Side-chain substitutions in a nanobody directed at ImmR

The target is ImmR, a helix-turn-helix transcriptional regulator from Bacillota: MDNMKHNFTVKYPERIKELRQDNDLTQKEVAKILKVAQTTYSQYELYKRPMPIECLMILCKFYDVSADYILGFTNSKIH

The starting nanobody is: QVQLVEYGGGSVQAGGYLRLSCVASGSTDSIIWEGWYRQAPGKERELVASIFEGGRTRYADSVKGRFTISRDNAKNTVYLQMNSLKPEDTAVYYCAAFSTDESFKKYWGQGTQVTVSS

Backbone model:
């Protein structure tokens, strides 16, 4: 883990997992949306592999949520 | 690059049925997900049903057992069969499709009104 010991919590792994489960999608299906291997997507949810920003952008478009929501800067999915 | 057009909206009595169609045209080869949303006045748009490219479907709890989504790949058409309609189903219904082409874009139809009277 190359995370600096700061008081900064990375929220997107939890948020993308919640979005997937709320939409009743499998990890394989989201991996197809992102054009990555299923194992790669699984590692994003577990924070074992950093998710590229392009994947963030695609998920925002697919789920109709803001980047702020996925990043954990807001609890609101709108905007 | 993709156009979606909804058909089949209208007015029915409670307990009735309607079948909505969504015809996709243009660059349809990269569509991997299609869904039906609805929006009632003063409410947020909600996903009602969806179908993934492998045929797996999902339904909102409020319509499960009453609505069925299906896809005819030869016609690039997605259907929503709506049975046992209730006044609460009154809304504008929108078809959506997600494409994994270079744009990674969700496409929306213009919507079709469904009105269910008591």
């Amino acid at each position: 883990m190359d995370n600096m010991k700061h008081n900064f919590t990375v929220k997107y792994p939890e948020r993308i997992k919640e979005l997937r489960q709320d939409n009743d999608l499998t990890q394989k299906e989201v991996a197809k949306i992102l054009k990555v291997a299923q194992t790669t997507y699984s590692q994003y949810e577990l924070y074992k592999r950093p998710m590229p920003i392009e994947c963030l952008m695609i998920l925002c478009k697919f789920y109709d949520v803001s980047a702020d929501y996925i990043l954990g800067f807001t609890n609101s999915k709108i905007h | 690059q993709v156009q979606l057009v909804e058909y089949g909206g209208g007015s029915v009595q409670a307990g009735g049925y309607l079948r909505l169609s969504c015809v996709a045209s243009g660059s349809t080869d990269s569509i991997i997900w299609e869904g039906w949303y609805r929006q009632a006045p003063g409410k947020e748009r909600e996903l009602v049903a969806s179908i993934f490219e492998g045929g797996r479907t999902r339904y909102a709890d409020s319509v499960k057992g009453r609505f069925t989504i299906s896809r005819d790949n030869a016609k690039n058409t997605v259907y929503l069969q709506m049975n046992s309609l209730k006044p609460e189903d009154t809304a504008v219904y929108y078809c959506a499709a997600f494409s994994t082409d270079e744009s990674f874009k969700k496409y929306w139809g213009q919507g079709t009104q469904v009105t269910v009277s008591s």

The site on ImmR comprises helix residues N23, E29, K32, I33, I58, K61 and F62 and loop residues D24, L25, K35 and D64. All structures and binding effects here are predictions from modelled interfaces, not measurements. Substitutions are in the nanobody, numbered sequentially along its chain, and each design is compared with the parent sequence, the best so far.

1. The first design is F52G + R56L + R58P + F98N. In CDR2, F52 rests on target E29, K32 and I33, R56 pairs with target D24 and E29, and R58 hydrogen-bonds to the target backbone at D22 and N23. In CDR3, F98 meets target I33, K61 and F62. Together the substitutions give a severely compromised predicted affinity, and no reliable pose emerges. Two rings and two charges vanish at once, so no single loss can be blamed.

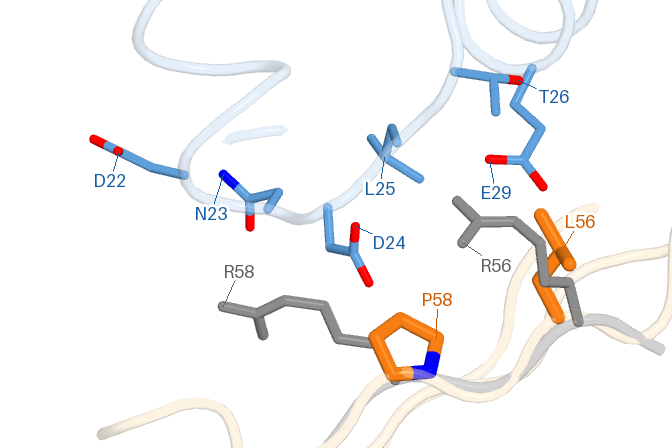
R56L and R58P overlaid on the parent pose near target D22–T26 and E29, with old side chains gray, new ones orange and target residues blue. Dashes in these pictures mark polar contacts in a single prediction; the text counts only contacts that most of the models share.

2. F52H alone changes the ring lying against target E29, K32 and I33. With it in place, predicted binding falls steeply, leaving no dependable pose. The smaller, more polar histidine probably covers I33 and the neighboring aliphatic stems poorly.

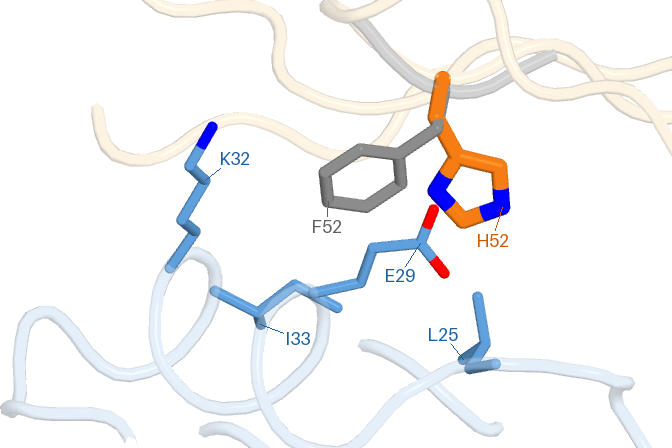
F52H overlaid on the parent pose beside target E29, K32 and I33.

3. R58K + F98L + S103E + F104M revisits R58 and F98 and alters two more CDR3 residues: S103, whose backbone bonds to target K61, and F104, which lies on target K35 and I58. Calculations indicate that the set strongly disfavors complex formation, and the binder cannot be placed reliably. Losing two flat rings may matter, but the effects are not separable.

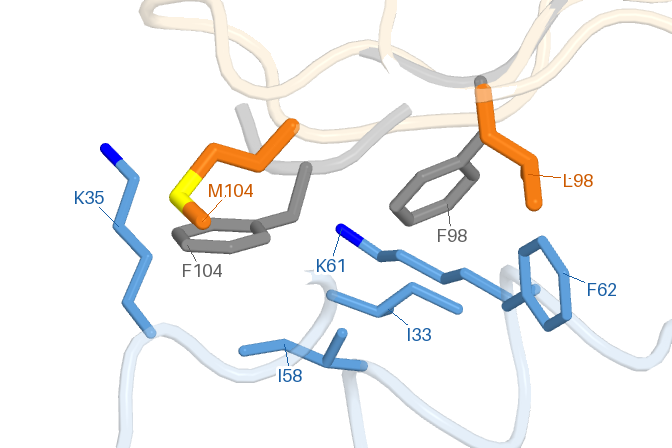
F104M and F98L overlaid on the parent pose among target I33, K35, I58, K61 and F62.

4. R58Y replaces the arginine that touches target N23 and D24 and bonds to the nearby backbone. Introducing it keeps predicted affinity about the same, and the parent sequence stands. Tyrosine only leans on D24, suggesting that the original hydrogen bonds are dispensable here.

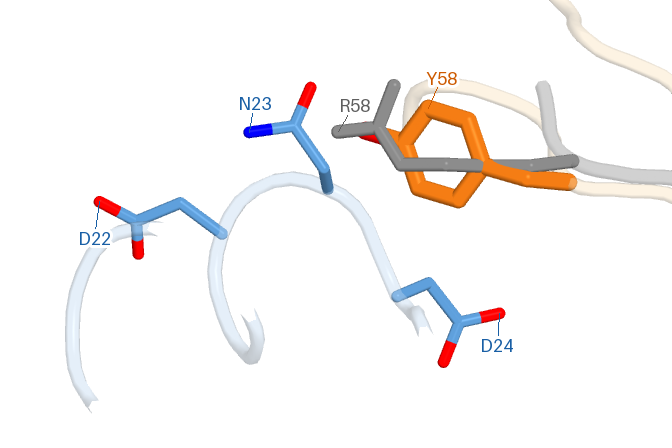
R58Y beside target D22, N23 and D24.

5. F52Y adds a hydroxyl to the ring covering target E29, K32 and I33. The modelled affinity is compromised. Tyrosine keeps these contacts and bonds to the E29 backbone, while binder I32 reaches target K32. The new bond may not repay the cost of stripping water from the hydroxyl.

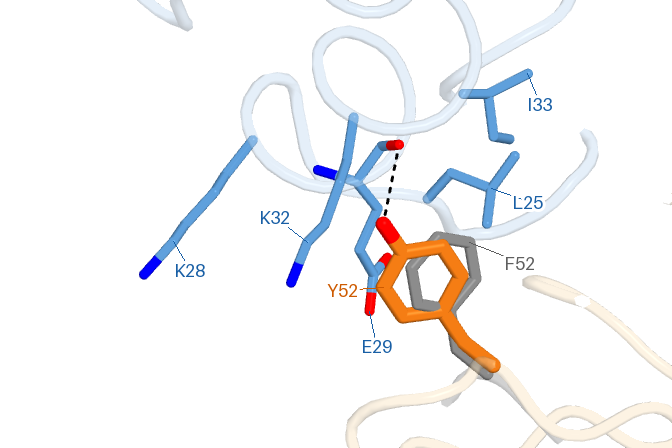
F52Y against target E29, K32 and I33.

6. K105E reverses the charge of a CDR3 residue with no lasting target contact. Predicted binding rises, and this design becomes the parent sequence. E105 forms a salt bridge with target K61, plausibly turning repulsion between two lysines into attraction.

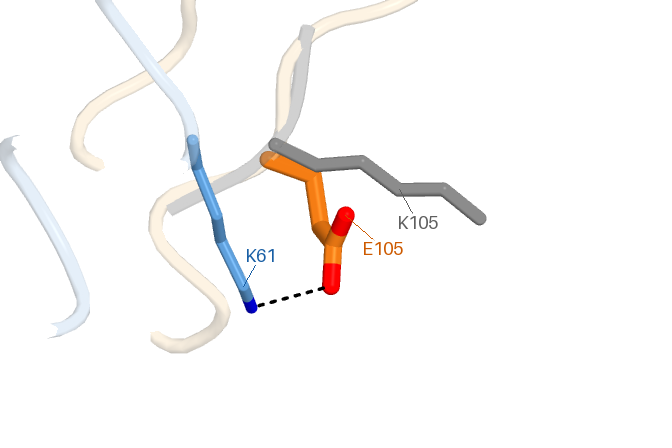
K105E beside target K61.

7. F98R changes the ring now nestled among target I33, I58, K61 and F62. In the calculations it strongly disfavors complex formation, and no trustworthy pose results. A positive charge is probably costly in this largely nonpolar patch, especially next to a lysine.

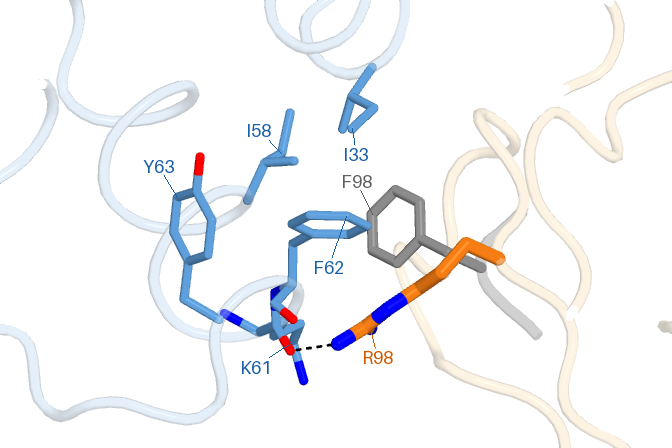
F98R among target I33, I58, K61, F62 and Y63.

8. K106R exchanges a CDR3 lysine that bonds to the backbone of target F62 and pairs with target D64. Introducing it lowers the expected affinity. Arginine keeps the backbone bond but loses D64, although binder I32 gains contact with target K32. The broader guanidinium group apparently cannot serve both of lysine's partners.

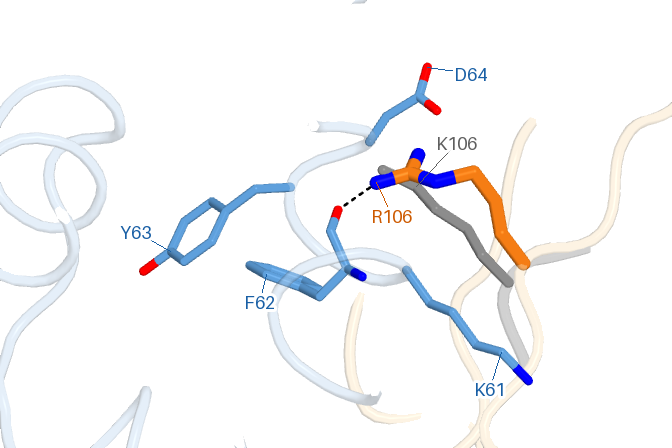
K106R near target F62 and D64.

9. T57P + T100I alters a CDR2 residue with no persistent contact and a CDR3 residue that touches target I33 and K35, bonding to K35 through its backbone. The pair gives an improved predicted affinity and is carried forward. I100 preserves those interactions, and P57 makes none. Binder I32 shifts from target I33 to K32, and R58 takes over the salt bridge to target E29 from R56, which also loses its bond to the D24 backbone. Better nonpolar packing or a stiffer CDR2 could be responsible.

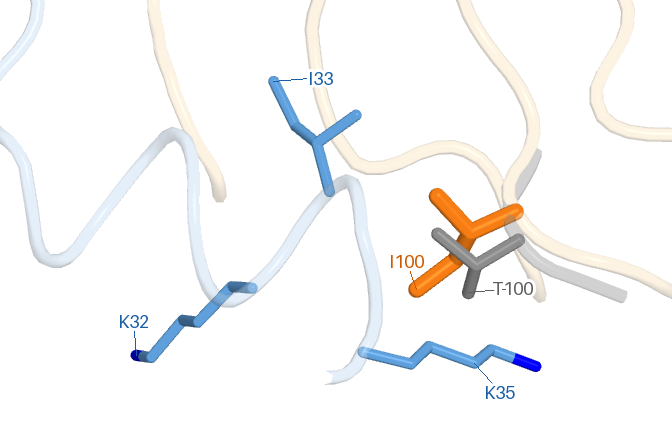
T100I beside target K32, I33 and K35.

10. Next comes I32V + S50Y + I100L + F104T. Binder I32, in CDR1, touches target K32, and S50, in CDR2, has no regular partner. I100 lies on target I33 and K35, and F104 on target K35 and I58. With these substitutions, computed binding falls sharply. V32 only grazes K32, L100 loses the backbone bond to K35, and T104 retains only I58. Y50 reaches target L25 and the N23 and D24 backbone. Either the weakened hold on the lysines or the added bulk could contribute.

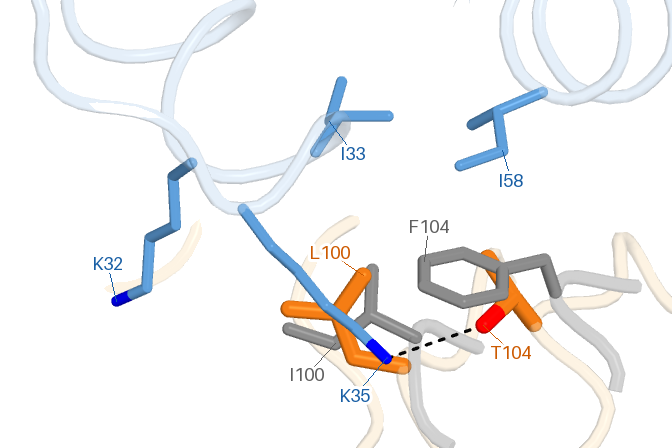
I100L and F104T near target K32, I33, K35 and I58.

11. I100V + E105Y shortens the side chain on target I33 and K35 and replaces the partner of target K61. Calculations indicate that the pair disfavors complex formation. V100 keeps its predecessor's contacts, but Y105 finds no stable partner, and binder K106 no longer rests on target F62. The missing salt bridge is the likeliest cause, though it is not isolated.

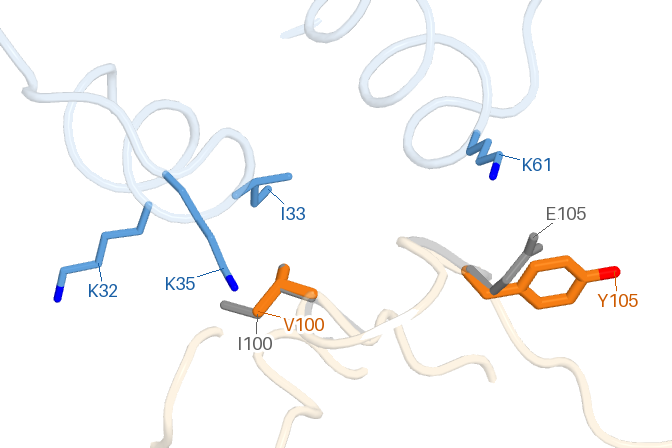
I100V and E105Y near target I33, K35 and K61.

12. S50Y alone enlarges the serine that has no regular target contact. Introducing it greatly lowers predicted affinity, so it could by itself account for the loss in design 10. Y50 bonds to the target D24 backbone and touches L25. These gains do not explain the result, but the ring may crowd the interface.

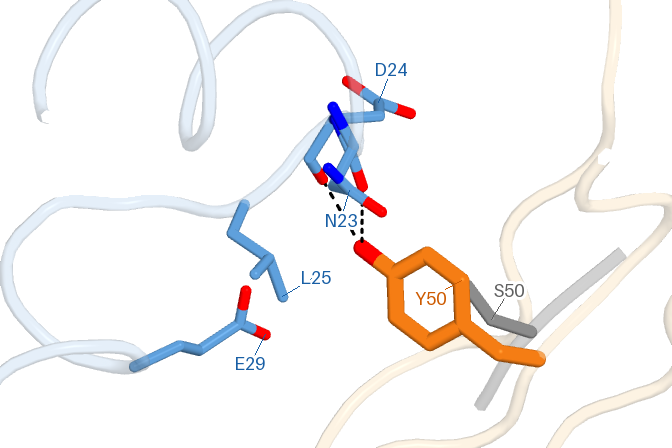
S50Y near target N23, D24, L25 and E29.

13. S99T adds a methyl group to a CDR3 residue that does not engage the target. The modelled affinity is essentially conserved, and the parent sequence is retained. T99 also stays clear, which probably explains the tolerance. Binder I32 regains target I33, and the backbone bond to target K61 passes from S103 to F104.

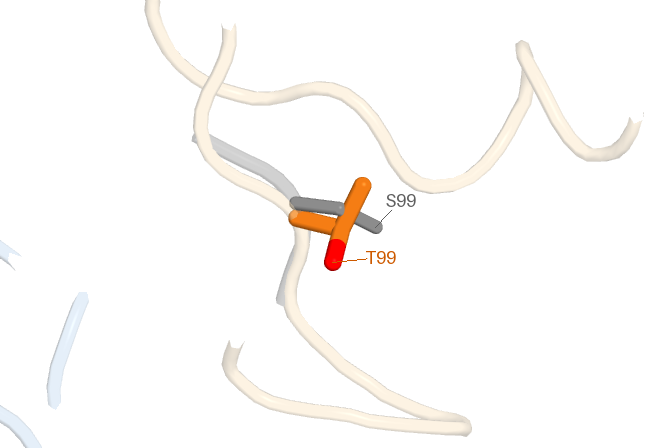
S99T, with no target residue close enough to draw.

14. W33Y + F52N changes the CDR1 ring on target F62 and the CDR2 ring on target E29, K32 and I33. Predicted binding falls markedly. Y33 still meets F62, whereas N52 offers only a hydrogen bond to E29. Binder I32 and R56 recover target I33 and E29, respectively. Lost nonpolar cover at position 52 would fit the earlier designs, though W33Y may share the blame.

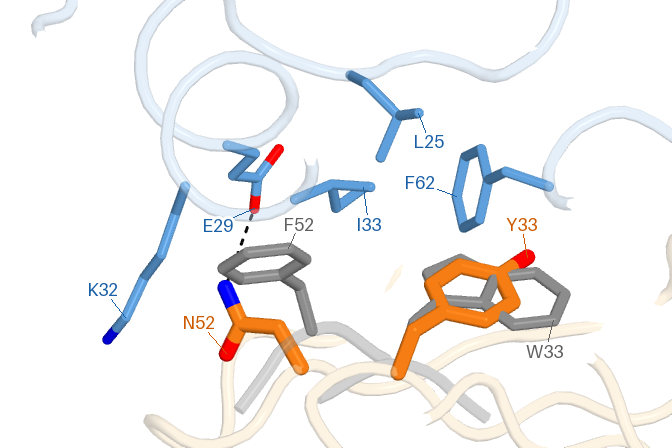
F52N and W33Y near target E29, K32, I33 and F62.

15. F52Y returns, now in a parent sequence carrying K105E + T57P + T100I, at the ring spanning target E29, K32 and I33. It is calculated to disfavor complex formation strongly. This time tyrosine touches only E29, while binder E53 settles against target K32. The hydroxyl seems to displace the ring, a reminder that a substitution's cost depends on its background.

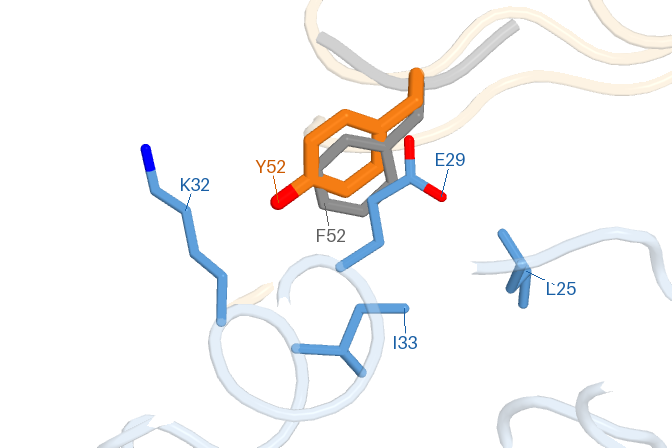
F52Y beside target L25, E29, K32 and I33.

16. R58K alone replaces the arginine that now touches target D24, bonds to its backbone and pairs with target E29. Introducing it lowers the expected affinity. Lysine reproduces all these interactions, so the contacts leave the decline unexplained.

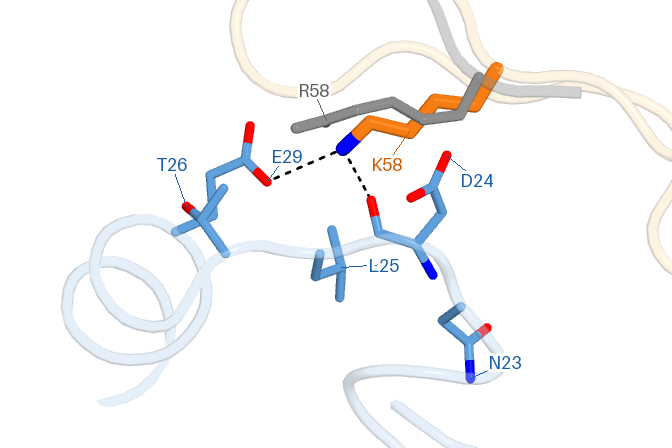
R58K near target D24 and E29.

17. G55V + R56T + R58K + F104W combines that same exchange with three others. In CDR2, G55 has no steady partner and R56 only brushes target D24 and T26, while F104 in CDR3 lies on target K35 and I58. The set gives an improved predicted affinity and is adopted. V55 stays clear, T56 grazes target E29, K58 keeps arginine's contacts, and binder E53 gains packing against target K32. W104 retains K35 and I58 and adds a hydrogen bond to the target I33 backbone. The larger ring and its NH donor are a plausible source of the gain, but no design tests F104W alone.

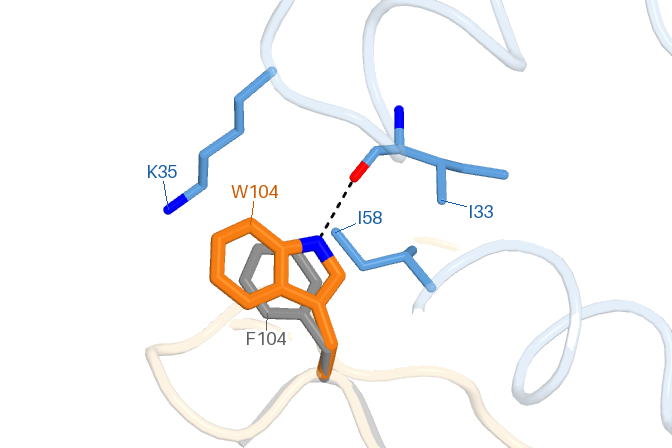
F104W against target I33, K35 and I58.

The best design carries G55V + R56T + T57P + R58K + T100I + F104W + K105E. It is predicted to bind far better than the starting nanobody, with a confidently modelled interface: QVQLVEYGGGSVQAGGYLRLSCVASGSTDSIIWEGWYRQAPGKERELVASIFEGVTPKYADSVKGRFTISRDNAKNTVYLQMNSLKPEDTAVYYCAAFSIDESWEKYWGQGTQVTVSS

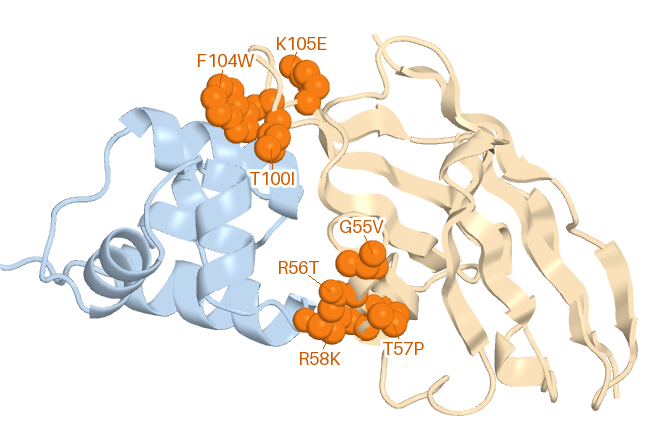
The final complex, with ImmR pale blue, the nanobody pale orange and side chains that differ from the start as orange spheres.

For this target, the predictions favor a nonpolar center with well-matched charges around it. Binder F52 and F98 cover the patch around target I33, I58 and F62, and no design replacing either fares well. Binder I32 and W33 add packing, while I100 and W104, each adopted alongside other substitutions, flank target K35. At the rim, the models favor glutamate at 105 for target K61 and lysine at 106 for target D64. Binder E53 and K58 pair with target K32 and E29, although lysine at 58 is not beneficial alone. The predictions argue against polar groups at 52, a positive charge at 98, tyrosine at 50 and arginine at 106, even where such a change adds a hydrogen bond or preserves a charge.